# Tuning an antibody against an SCP2 domain

The starting design is an antibody Fv, with a heavy chain (HC) and a light chain (LC), that sits on a largely helical, hydrophobic face of an SCP2 domain-containing protein from Myxococcota. Every structure and binding verdict here comes from computation, not experiment.

Target: MAETREFFEKYMPEKLVEKPNLVNEVKAVFRFDVTGAGIWVIDLKTPPGAVSEVVGDPPPADCVITVGKADWETVLDKPSYAMQLFMTGKLKASNIGLAMALQKILG

Starting design: VH: EVQLVESGGDLVKPGGSLKLSCAASRFTFSSNGMSWVRQTPDKRLEWVATILVDSSQKYYPDSVKGRFTISRDNAKNTLYLQMSSLRSEDTAMYYCARPKPDDGDYWGQGTSVTVSS VL: DVVMTQTPLSLPVSLGDQASISCRSSQSVDPDSIFTLFHWYLQKPGQSPKVLMYKISNRASGVSDRFSGSGSGTDFTLKISRVEAEDLGVYFCSQRNLISQTFGAGTKLELK

Computed backbone of the complex, before any changes:
């Protein structure tokens, strides 16, 4: 879970199965631009939700999260650091209101 | 320790304009989001504006939106609040603050703004 | 809109008394929340407000262990086990997120 690829490829797909109402709670598409690792989309708008790695041009999303690999893996290990990373600009969000739903994604 | 020193508070007439400054030192200013908070004469505290590290991300409550503009000059370690169309209800002590969720905020000593006929 | 309701608004005490201040928030804050945080501030006479307690129960640097904060959901309490003269002033509760902050009306702790 502290490893970027494992989070997007294993943990999140399992979470979507285990928590089927997460889509209804969030109702948005997130794109994670993880510098040094890759780009992933978490679709929490279209039931039952989906996670995919971006190949080629990044698609639009309701909220784009930009963060470095090391900082992202720190957040995966200790989600409480996400707010400090926001306040220091190391974790950026294109829609700050939707970024607060990261608590539901990381939790 | 963090230091925040506000200046530029004054007596102005309704409809007037004023620009507040906050000199920051003893922390990396360019790596921190910053806020203004005011205290009205009845001692109530009200958040006024926030600017993130990306200086284009600025946020305001409805009470000042369209009248106040927060800005920053990272080269000078200075935060600003441009106030226009001032009203008597804008009378307050204005504090510069550095929010820090993991160990609390730091606030300056404030600068006084009085809006009176 | 978040509304923070403090009670009482005025709290007269004698030195040595136990004191308790309540704050109710219109939006829930859990102790493990990462994007909505609850703090207490103290404003001593002639000074700017300063953080007293952060994240509900953590004392800011230099704050006496006579202060304790508790609560979850919408109901929060600040307790002073034995009031000393340096504790006098106005106490504010606050809820904040990434960009904004809301404060209670304040509780004035003052001598009888």
């Amino acid at each position: 879970m502290a490893e970027t690829r494992e989070f997007f490829e294993k943990y999140m797909p399992e979470k979507l199965v285990e928590k089927p109402n997460l889509v209804n709670e969030v109702k948005a598409v997130f794109r994670f631009d993880v510098t040094g690792a890759g780009i992933w989309v978490i679709d929490l708008k279209t039931p039952p939700g989906a996670v995919s790695e971006v190949v080629g041009d990044p698609p639009p999303a309701d909220c784009v999260i930009t963060v470095g690999k090391a900082d992202w893996e720190t957040v995966l290990d200790k989600p409480s650091y996400a707010m400090q990373l926001f306040m220091t600009g190391k974790l950026k969000a294109s829609n700050i209101g939707l970024a607060m739903a990261l608590q539901k994604i990381l939790g | 320790e963090v230091q925040l020193v506000e200046s530029g508070g004054d007596l102005v007439k309704p409809g007037g304009s004023l620009k507040l400054s906050c000199a920051a030192s003893r922390f990396t200013f360019s790596s921190n989001g910053m806020s203004w908070v005011r205290q009205t004469p009845d001692k109530r505290l009200e958040w006024v504006a926030t600017i993130l590290v990306d200086s284009s991300q600025k946020y305001y409550p409805d009470s000042v939106k369209g009248r106040f503009t927060i800005s920053r000059d990272n080269a000078k370690n200075t935060l600003y609040l441009q106030m226009s169309s001032l009203r008597s209800e804008d009378t307050a002590m204005y504090y510069c603050a550095r929010p820090k969720p993991d160990d609390g905020d730091y606030w300056g000593q404030g600068t006084s703004v009085t809006v009176s006929s | 809109d978040v509304v923070m309701t403090q009670t009482p608004l005025s709290l007269p005490v004698s030195l040595g008394d136990q004191a308790s201040i309540s704050c109710r928030s219109s939006q829930s804050v859990d102790p493990d929340s990462i994007f909505t945080l609850f703090h207490w501030y103290l404003q001593k006479p002639g000074q700017s407000p300063k953080v007293l307690m952060y994240k509900i129960s953590n004392r800011a640097s230099g704050v006496s262990d006579r202060f304790s904060g508790s609560g979850s959901g919408t109901d929060f309490t600040l307790k002073i086990s034995r009031v000393e003269a340096e504790d006098l002033g106005v106490y504010f509760c606050s809820q904040r997120n990434l960009i904004s902050q809301t404060f209670g009306a304040g509780t004035k702790l003052e001598l009888k």

Numbering runs sequentially along each chain, and residues without HC or LC are the target's. The light chain covers the patch around Met83, Phe86 and Met100, while the heavy chain meets Met87, Thr88 and Ile96. The starting design is the first lead.

## Candidate 1

Q: LC Phe35, in CDR-L1, rests against Ala82, Met83, Met100 and Leu102. Is LC Phe35Val predicted to enhance affinity, reduce it or be neutral?

A: Reduce it, sharply. No reliable bound structure emerges. Valine is hydrophobic but probably too short to span this patch.

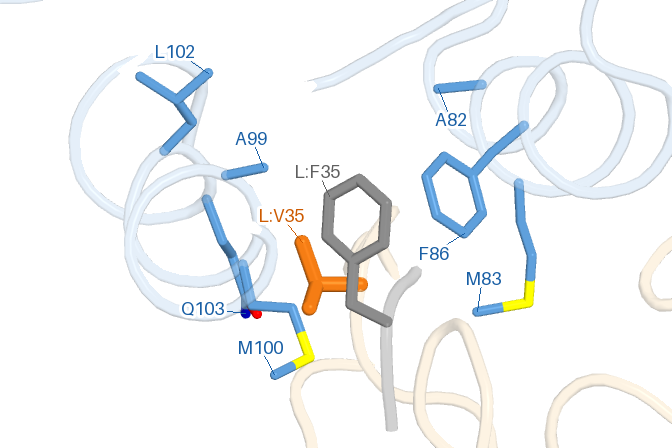
LC Phe35Val near Met83, Met100 and Leu102, with the old side chain gray, the new one orange and target residues blue. The close-ups each come from a single predicted structure, whose polar contacts are dashed; the text counts only contacts that most of the models share.

## Candidate 2

Q: LC Phe35Asp replaces the same ring with a carboxylate. Good or bad for predicted binding?

A: Very bad. The model finds no convincing placement. Besides losing bulk, the site would have to bury a charge among nonpolar groups.

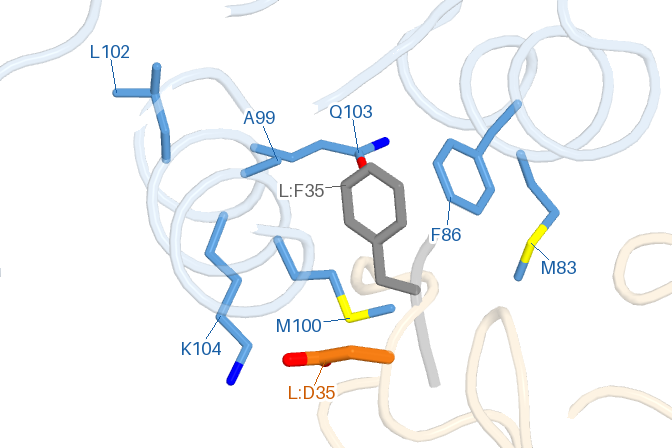
LC Phe35Asp near Met83, Phe86 and Met100.

## Candidate 3

Q: HC Gly33 (CDR-H1) hydrogen-bonds to Met87, backbone to backbone, and HC Pro101 (CDR-H3) and LC Phe35 both touch Met83. Is HC Gly33Val/HC Pro101Phe/LC Phe35Ser predicted to be better, worse or a tie?

A: Far worse, with no dependable pose. Losing the LC Phe35 ring could suffice, so the HC mutations cannot be judged.

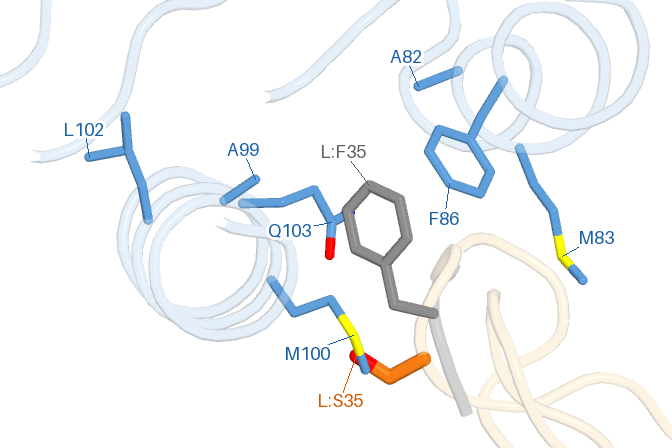
LC Phe35Ser near Ala82, Met83 and Met100.

## Candidate 4

Q: HC Leu52, in CDR-H2, makes no lasting target contact. True or false: HC Leu52Phe strengthens predicted binding.

A: True, and this becomes the current lead. The ring reaches Ile96, and LC Ile99 gains contact with Met100. The larger side chain apparently fills a gap that leucine leaves open.

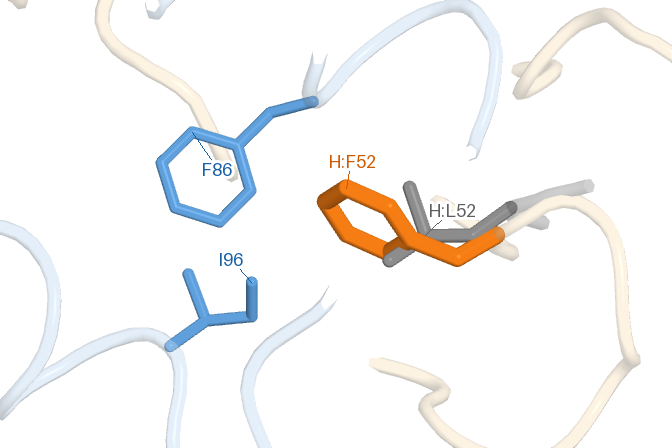
HC Leu52Phe beside Phe86 and Ile96.

## Candidate 5

Q: LC Ser33 (CDR-L1) grazes Gln103, and LC Leu98 (CDR-L3) nestles among Met83, Phe86, Ile96 and Met100. Does LC Ser33Asn/Leu98Val compromise predicted binding relative to the current lead?

A: Yes, severely. LC Asn33 hydrogen-bonds to Gln103, but LC Val98 loses Ile96 and Met100. The lost packing probably outweighs the new bond.

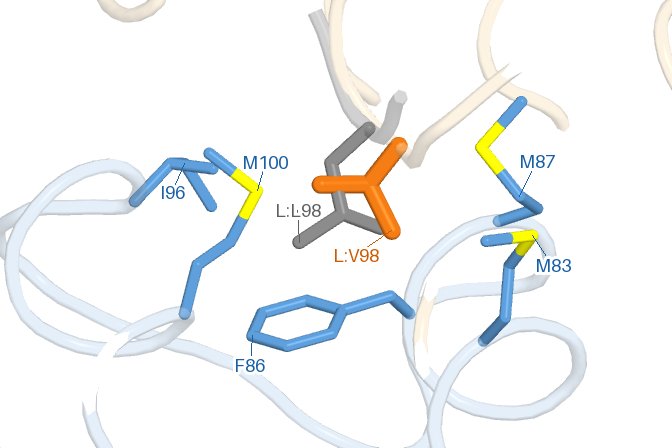
LC Leu98Val among Met83, Phe86, Ile96 and Met100.

## Candidate 6

Q: HC Tyr59, in CDR-H2, leans on Ile96. Is HC Tyr59Ile a predicted gain, loss or wash?

A: A wash, so the lead stands. Isoleucine only brushes Ile96, while nearby contacts rearrange, with HC Phe52 reaching Met87. The tyrosine ring seems dispensable.

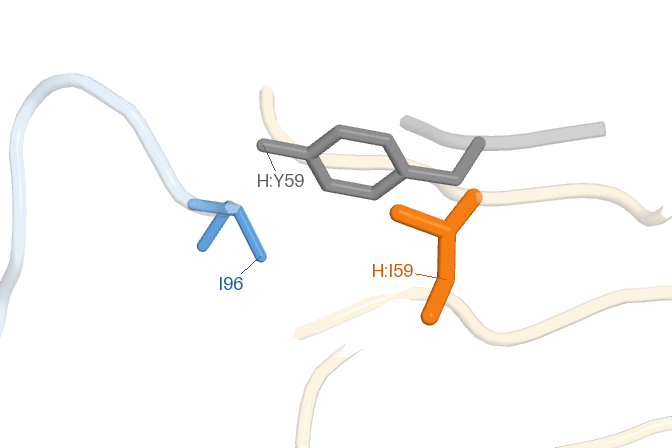
HC Tyr59Ile beside Ile96.

## Candidate 7

Q: HC Ser31 (CDR-H1) skims Met87 and Thr88, HC Tyr59 contacts Ile96, and LC Ser33 grazes Gln103. Should HC Ser31Asp/HC Tyr59Asn/LC Ser33Asp enhance, reduce or preserve predicted affinity?

A: Reduce it. HC Asp31 stays peripheral and LC Asp33 hydrogen-bonds to Gln103, but HC Asn59 lets go of Ile96. Losing that nonpolar cover may contribute, though no mutation is isolated.

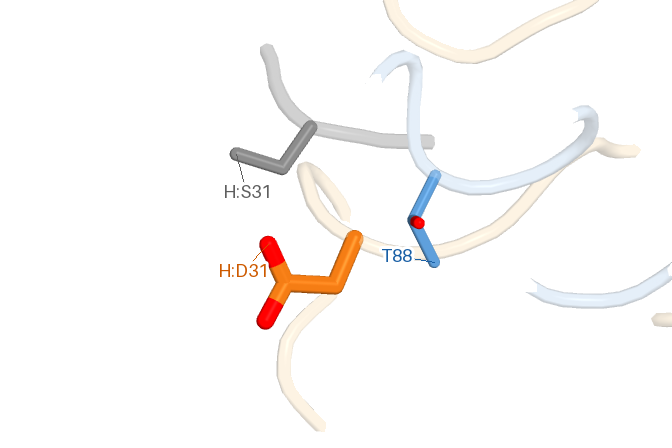
HC Ser31Asp beside Thr88.

## Candidate 8

Q: HC Phe52 touches Ile96, as does LC Leu98, which also meets Met83, Phe86 and Met100. Is HC Phe52Ile/LC Leu98Gln good or bad for predicted binding?

A: Very bad; the model cannot settle on a complex. A ring disappears and a polar amide enters a greasy site, and either could be responsible.

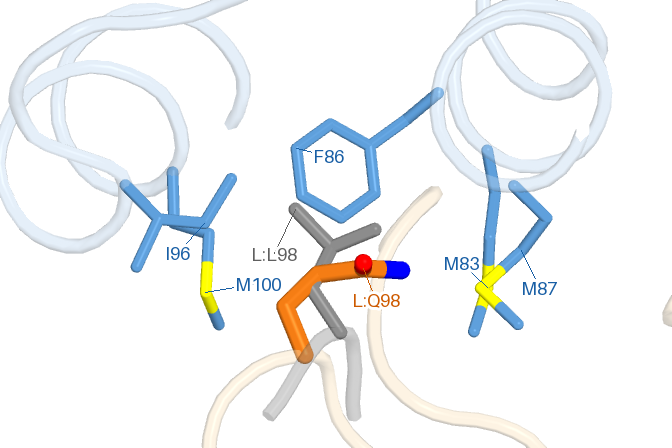
LC Leu98Gln among Met83, Phe86, Ile96 and Met100.

## Candidate 9

Q: LC Asp32 (CDR-L1) brushes Gln103. In CDR-L3, LC Arg96 skims Met83 and Met87, and LC Asn97 lies against Met100. Is LC Asp32Phe/Arg96Ser/Asn97His expected to bind better, worse or equally?

A: Far worse, without a trustworthy pose. The modest original contacts hardly explain this; these residues may help shape their loops.

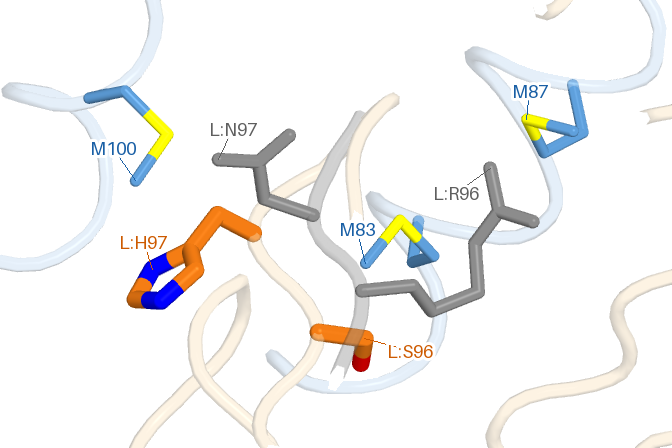
LC Asn97His and LC Arg96Ser near Met83, Met87 and Met100.

## Candidate 10

Q: HC Asn32 (CDR-H1) lightly touches Met87, and LC Ser33 lightly touches Gln103. True or false: HC Asn32Lys/LC Ser33Phe improves predicted binding.

A: False; it weakens. HC Lys32 remains marginal. LC Phe33 settles against Gln103, but LC Ile34 loses a backbone hydrogen bond to that residue, which may be part of the cost.

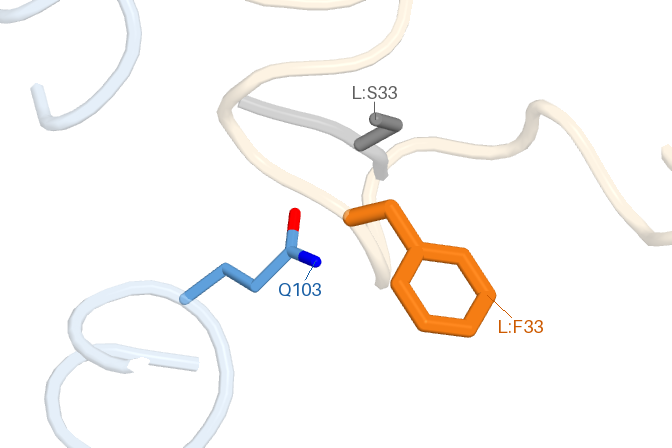
LC Ser33Phe beside Gln103.

## Candidate 11

Q: LC Ile34, in CDR-L1, contacts Pro79, Gln103 and Leu106 and makes that backbone bond. Does LC Ile34Met compromise predicted binding?

A: No, it matches the current lead, which stays. Methionine keeps the bond and trades packing on Gln103 for Leu102, suggesting that either hydrophobic shape fits.

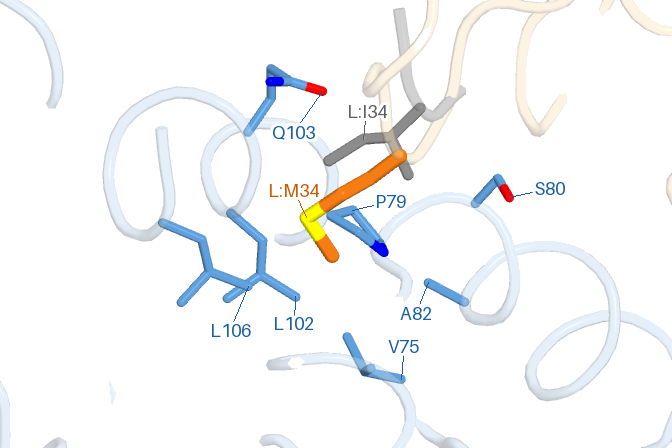
LC Ile34Met near Pro79, Leu102, Gln103 and Leu106.

## Candidate 12

Q: HC Val53 (CDR-H2) rests on Thr88, HC Tyr59 rests on Ile96, and LC Ser33 grazes Gln103. Is HC Val53Asp/HC Tyr59Val/LC Ser33Leu a predicted gain, loss or wash?

A: A wash, and it is not kept. HC Asp53 forms a salt bridge with Lys92 and LC Leu33 meets Gln103. However, HC Val59 scarcely reaches Ile96 and the LC Ile34 backbone bond goes, so gains and losses may cancel.

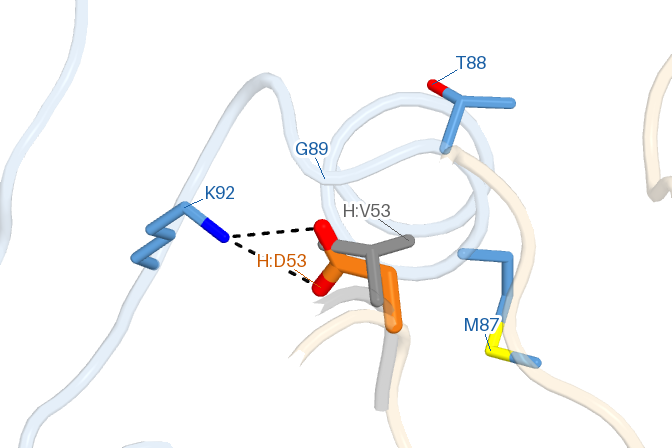
HC Val53Asp near Thr88, Gly89 and Lys92.

## Candidate 13

Q: HC Phe52 covers Ile96, and LC Asn97 touches Met100. Is HC Phe52Asp/LC Asn97Ala predicted to be affinity-enhancing, affinity-reducing or neutral?

A: Strongly affinity-reducing, with no credible docking. Aspartate is a poor partner for Ile96, and alanine may undermine CDR-L3; their effects cannot be separated.

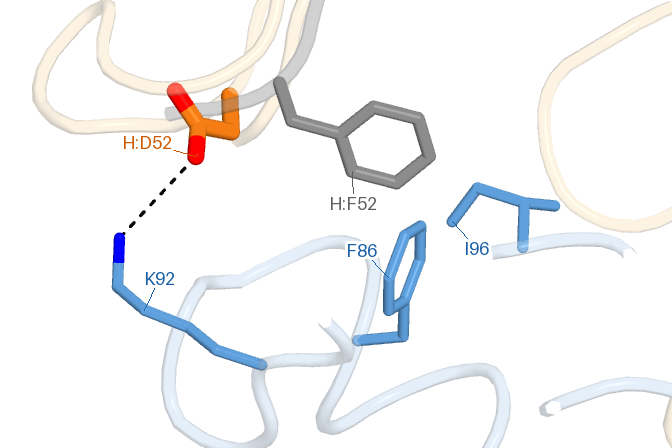
HC Phe52Asp near Phe86, Lys92 and Ile96.

## Candidate 14

Q: HC Tyr59 meets Ile96, LC Leu37 (CDR-L1) meets Met83, and LC Leu98 fills the patch around Phe86. Is HC Tyr59Val/LC Leu37Pro/LC Leu98Asp good or bad in the model?

A: Very bad, and the binding mode becomes uncertain. HC Val59 is tolerated in candidate 12, so suspicion falls on a backbone-distorting proline and a buried charge.

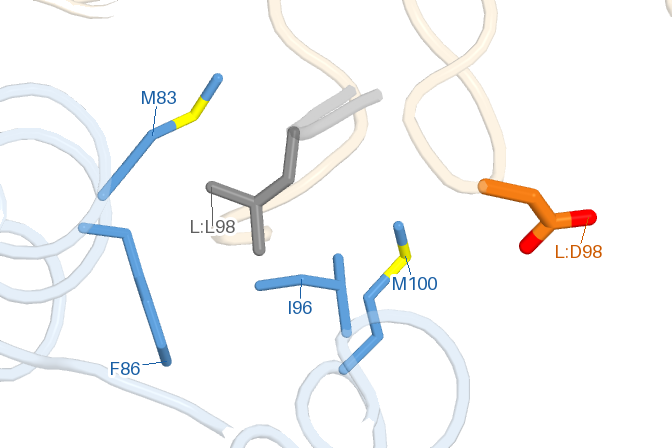
LC Leu98Asp, laid onto the earlier design's pose, near Met83, Phe86, Ile96 and Met100.

## Candidate 15

Q: HC Ser31 skims Met87 and Thr88, HC Gly33 bonds to the Met87 backbone, and HC Lys58 (CDR-H2) has no stable contact. Is HC Ser31Asp/Gly33Ala/Lys58Thr predicted to be better, worse or a tie?

A: Better, and all three mutations join the current lead. HC Ala33 keeps the bond and adds packing against Met87, while HC Asp31 stays marginal and HC Thr58 makes no firm contact. HC Pro101 also gains Gln84, and LC Arg96 gains Met83. The added methyl is a plausible cause, but is not tested alone.

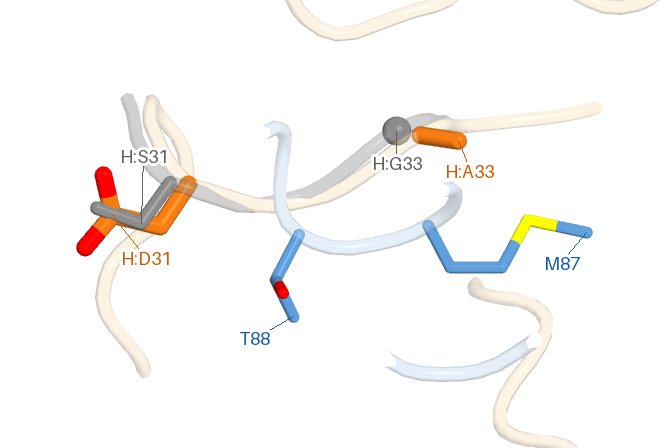
HC Gly33Ala and HC Ser31Asp beside Met87 and Thr88.

## Candidate 16

Q: HC Asn32 brushes Met87 and Thr88, LC Phe35 spans the patch from Ala82 to Gln103, and LC Ile99 (CDR-L3) touches Ile96 and Met100. True or false: HC Asn32Trp/LC Phe35Val/LC Ile99Val strengthens predicted binding.

A: False; it falls steeply. HC Trp32 reaches Thr88, but LC Val35 retains only Met100 and Gln103, and LC Val99 loses Met100. As in candidate 1, the missing ring is the likely main cost.

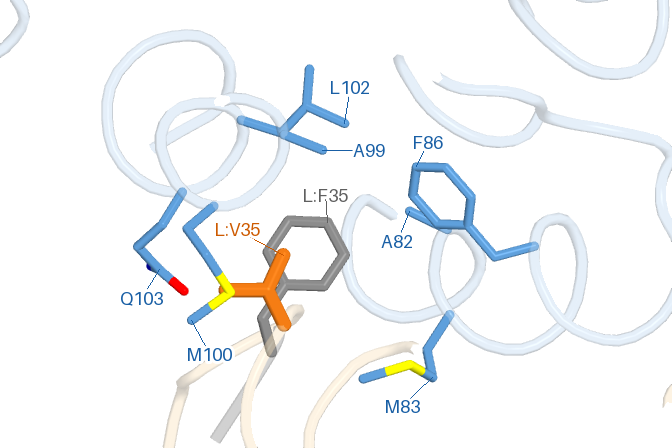
LC Phe35Val near Met83, Phe86, Met100 and Gln103.

## Candidate 17

Q: In CDR-H3, HC Lys100 grazes Gln84 and HC Asp105 has no persistent target contact. Does HC Lys100Leu/Asp105Ile compromise predicted binding?

A: No, it improves it, and both mutations enter the current lead. HC Leu100 only brushes Gln84, Met87 and Thr88, and HC Ile105 still lacks a steady contact. HC Phe52 gains Met87, while HC Pro99 and HC Pro101 lose it and LC Leu98 loses Met83. These contacts do not explain the gain; removing two charges may alter the loop's shape.

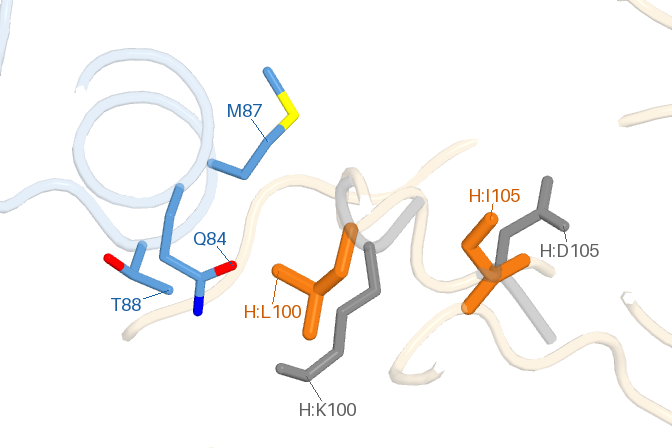
HC Lys100Leu and HC Asp105Ile, with Gln84, Met87 and Thr88.

## Candidate 18

Q: LC Leu98 now sits against Phe86, Ile96 and Met100. Is LC Leu98Gln alone a predicted gain, loss or wash?

A: A large loss, leaving no well-defined complex. Glutamine is similar to leucine in size, so its polarity is the likely problem.

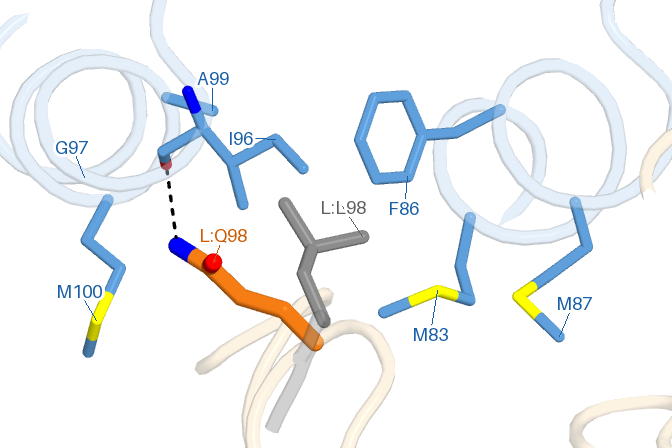
LC Leu98Gln near Phe86, Ile96 and Met100.

## What the target wants

Candidate 17 is the best overall, carrying HC Ser31Asp/Gly33Ala/Leu52Phe/Lys58Thr/Lys100Leu/Asp105Ile and an unchanged light chain. It is predicted to bind far better than the start, through a confidently modelled interface.

Final design: VH: EVQLVESGGDLVKPGGSLKLSCAASRFTFSDNAMSWVRQTPDKRLEWVATIFVDSSQTYYPDSVKGRFTISRDNAKNTLYLQMSSLRSEDTAMYYCARPLPDDGIYWGQGTSVTVSS VL: DVVMTQTPLSLPVSLGDQASISCRSSQSVDPDSIFTLFHWYLQKPGQSPKVLMYKISNRASGVSDRFSGSGSGTDFTLKISRVEAEDLGVYFCSQRNLISQTFGAGTKLELK

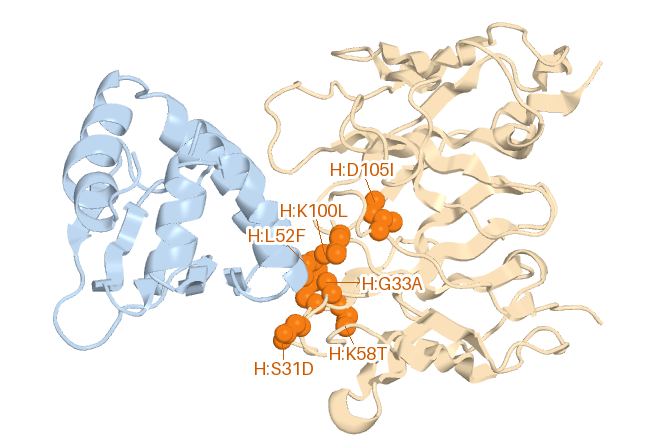
The final complex, with the target pale blue, the binder pale orange and side chains that differ from the start as orange spheres.

The predictions favor close nonpolar packing over Met83, Phe86, Met87, Ile96 and Met100. That means a large aromatic at LC 35, leucine at LC 98 and phenylalanine at HC 52. They also favor designs with alanine at HC 33, bonded to the Met87 backbone, and hydrophobic residues at HC 100 and HC 105, although these gains come in combinations. LC 34 accepts isoleucine or methionine, and HC 59 tolerates smaller hydrophobic side chains.

The predictions argue against shrinking LC Phe35 or LC Leu98, or making either polar or charged, and suggest caution with LC Asn97. New polar contacts to Gln103 or Lys92 bring no net predicted gain in the combinations tried, so covering the hydrophobic patch comes first.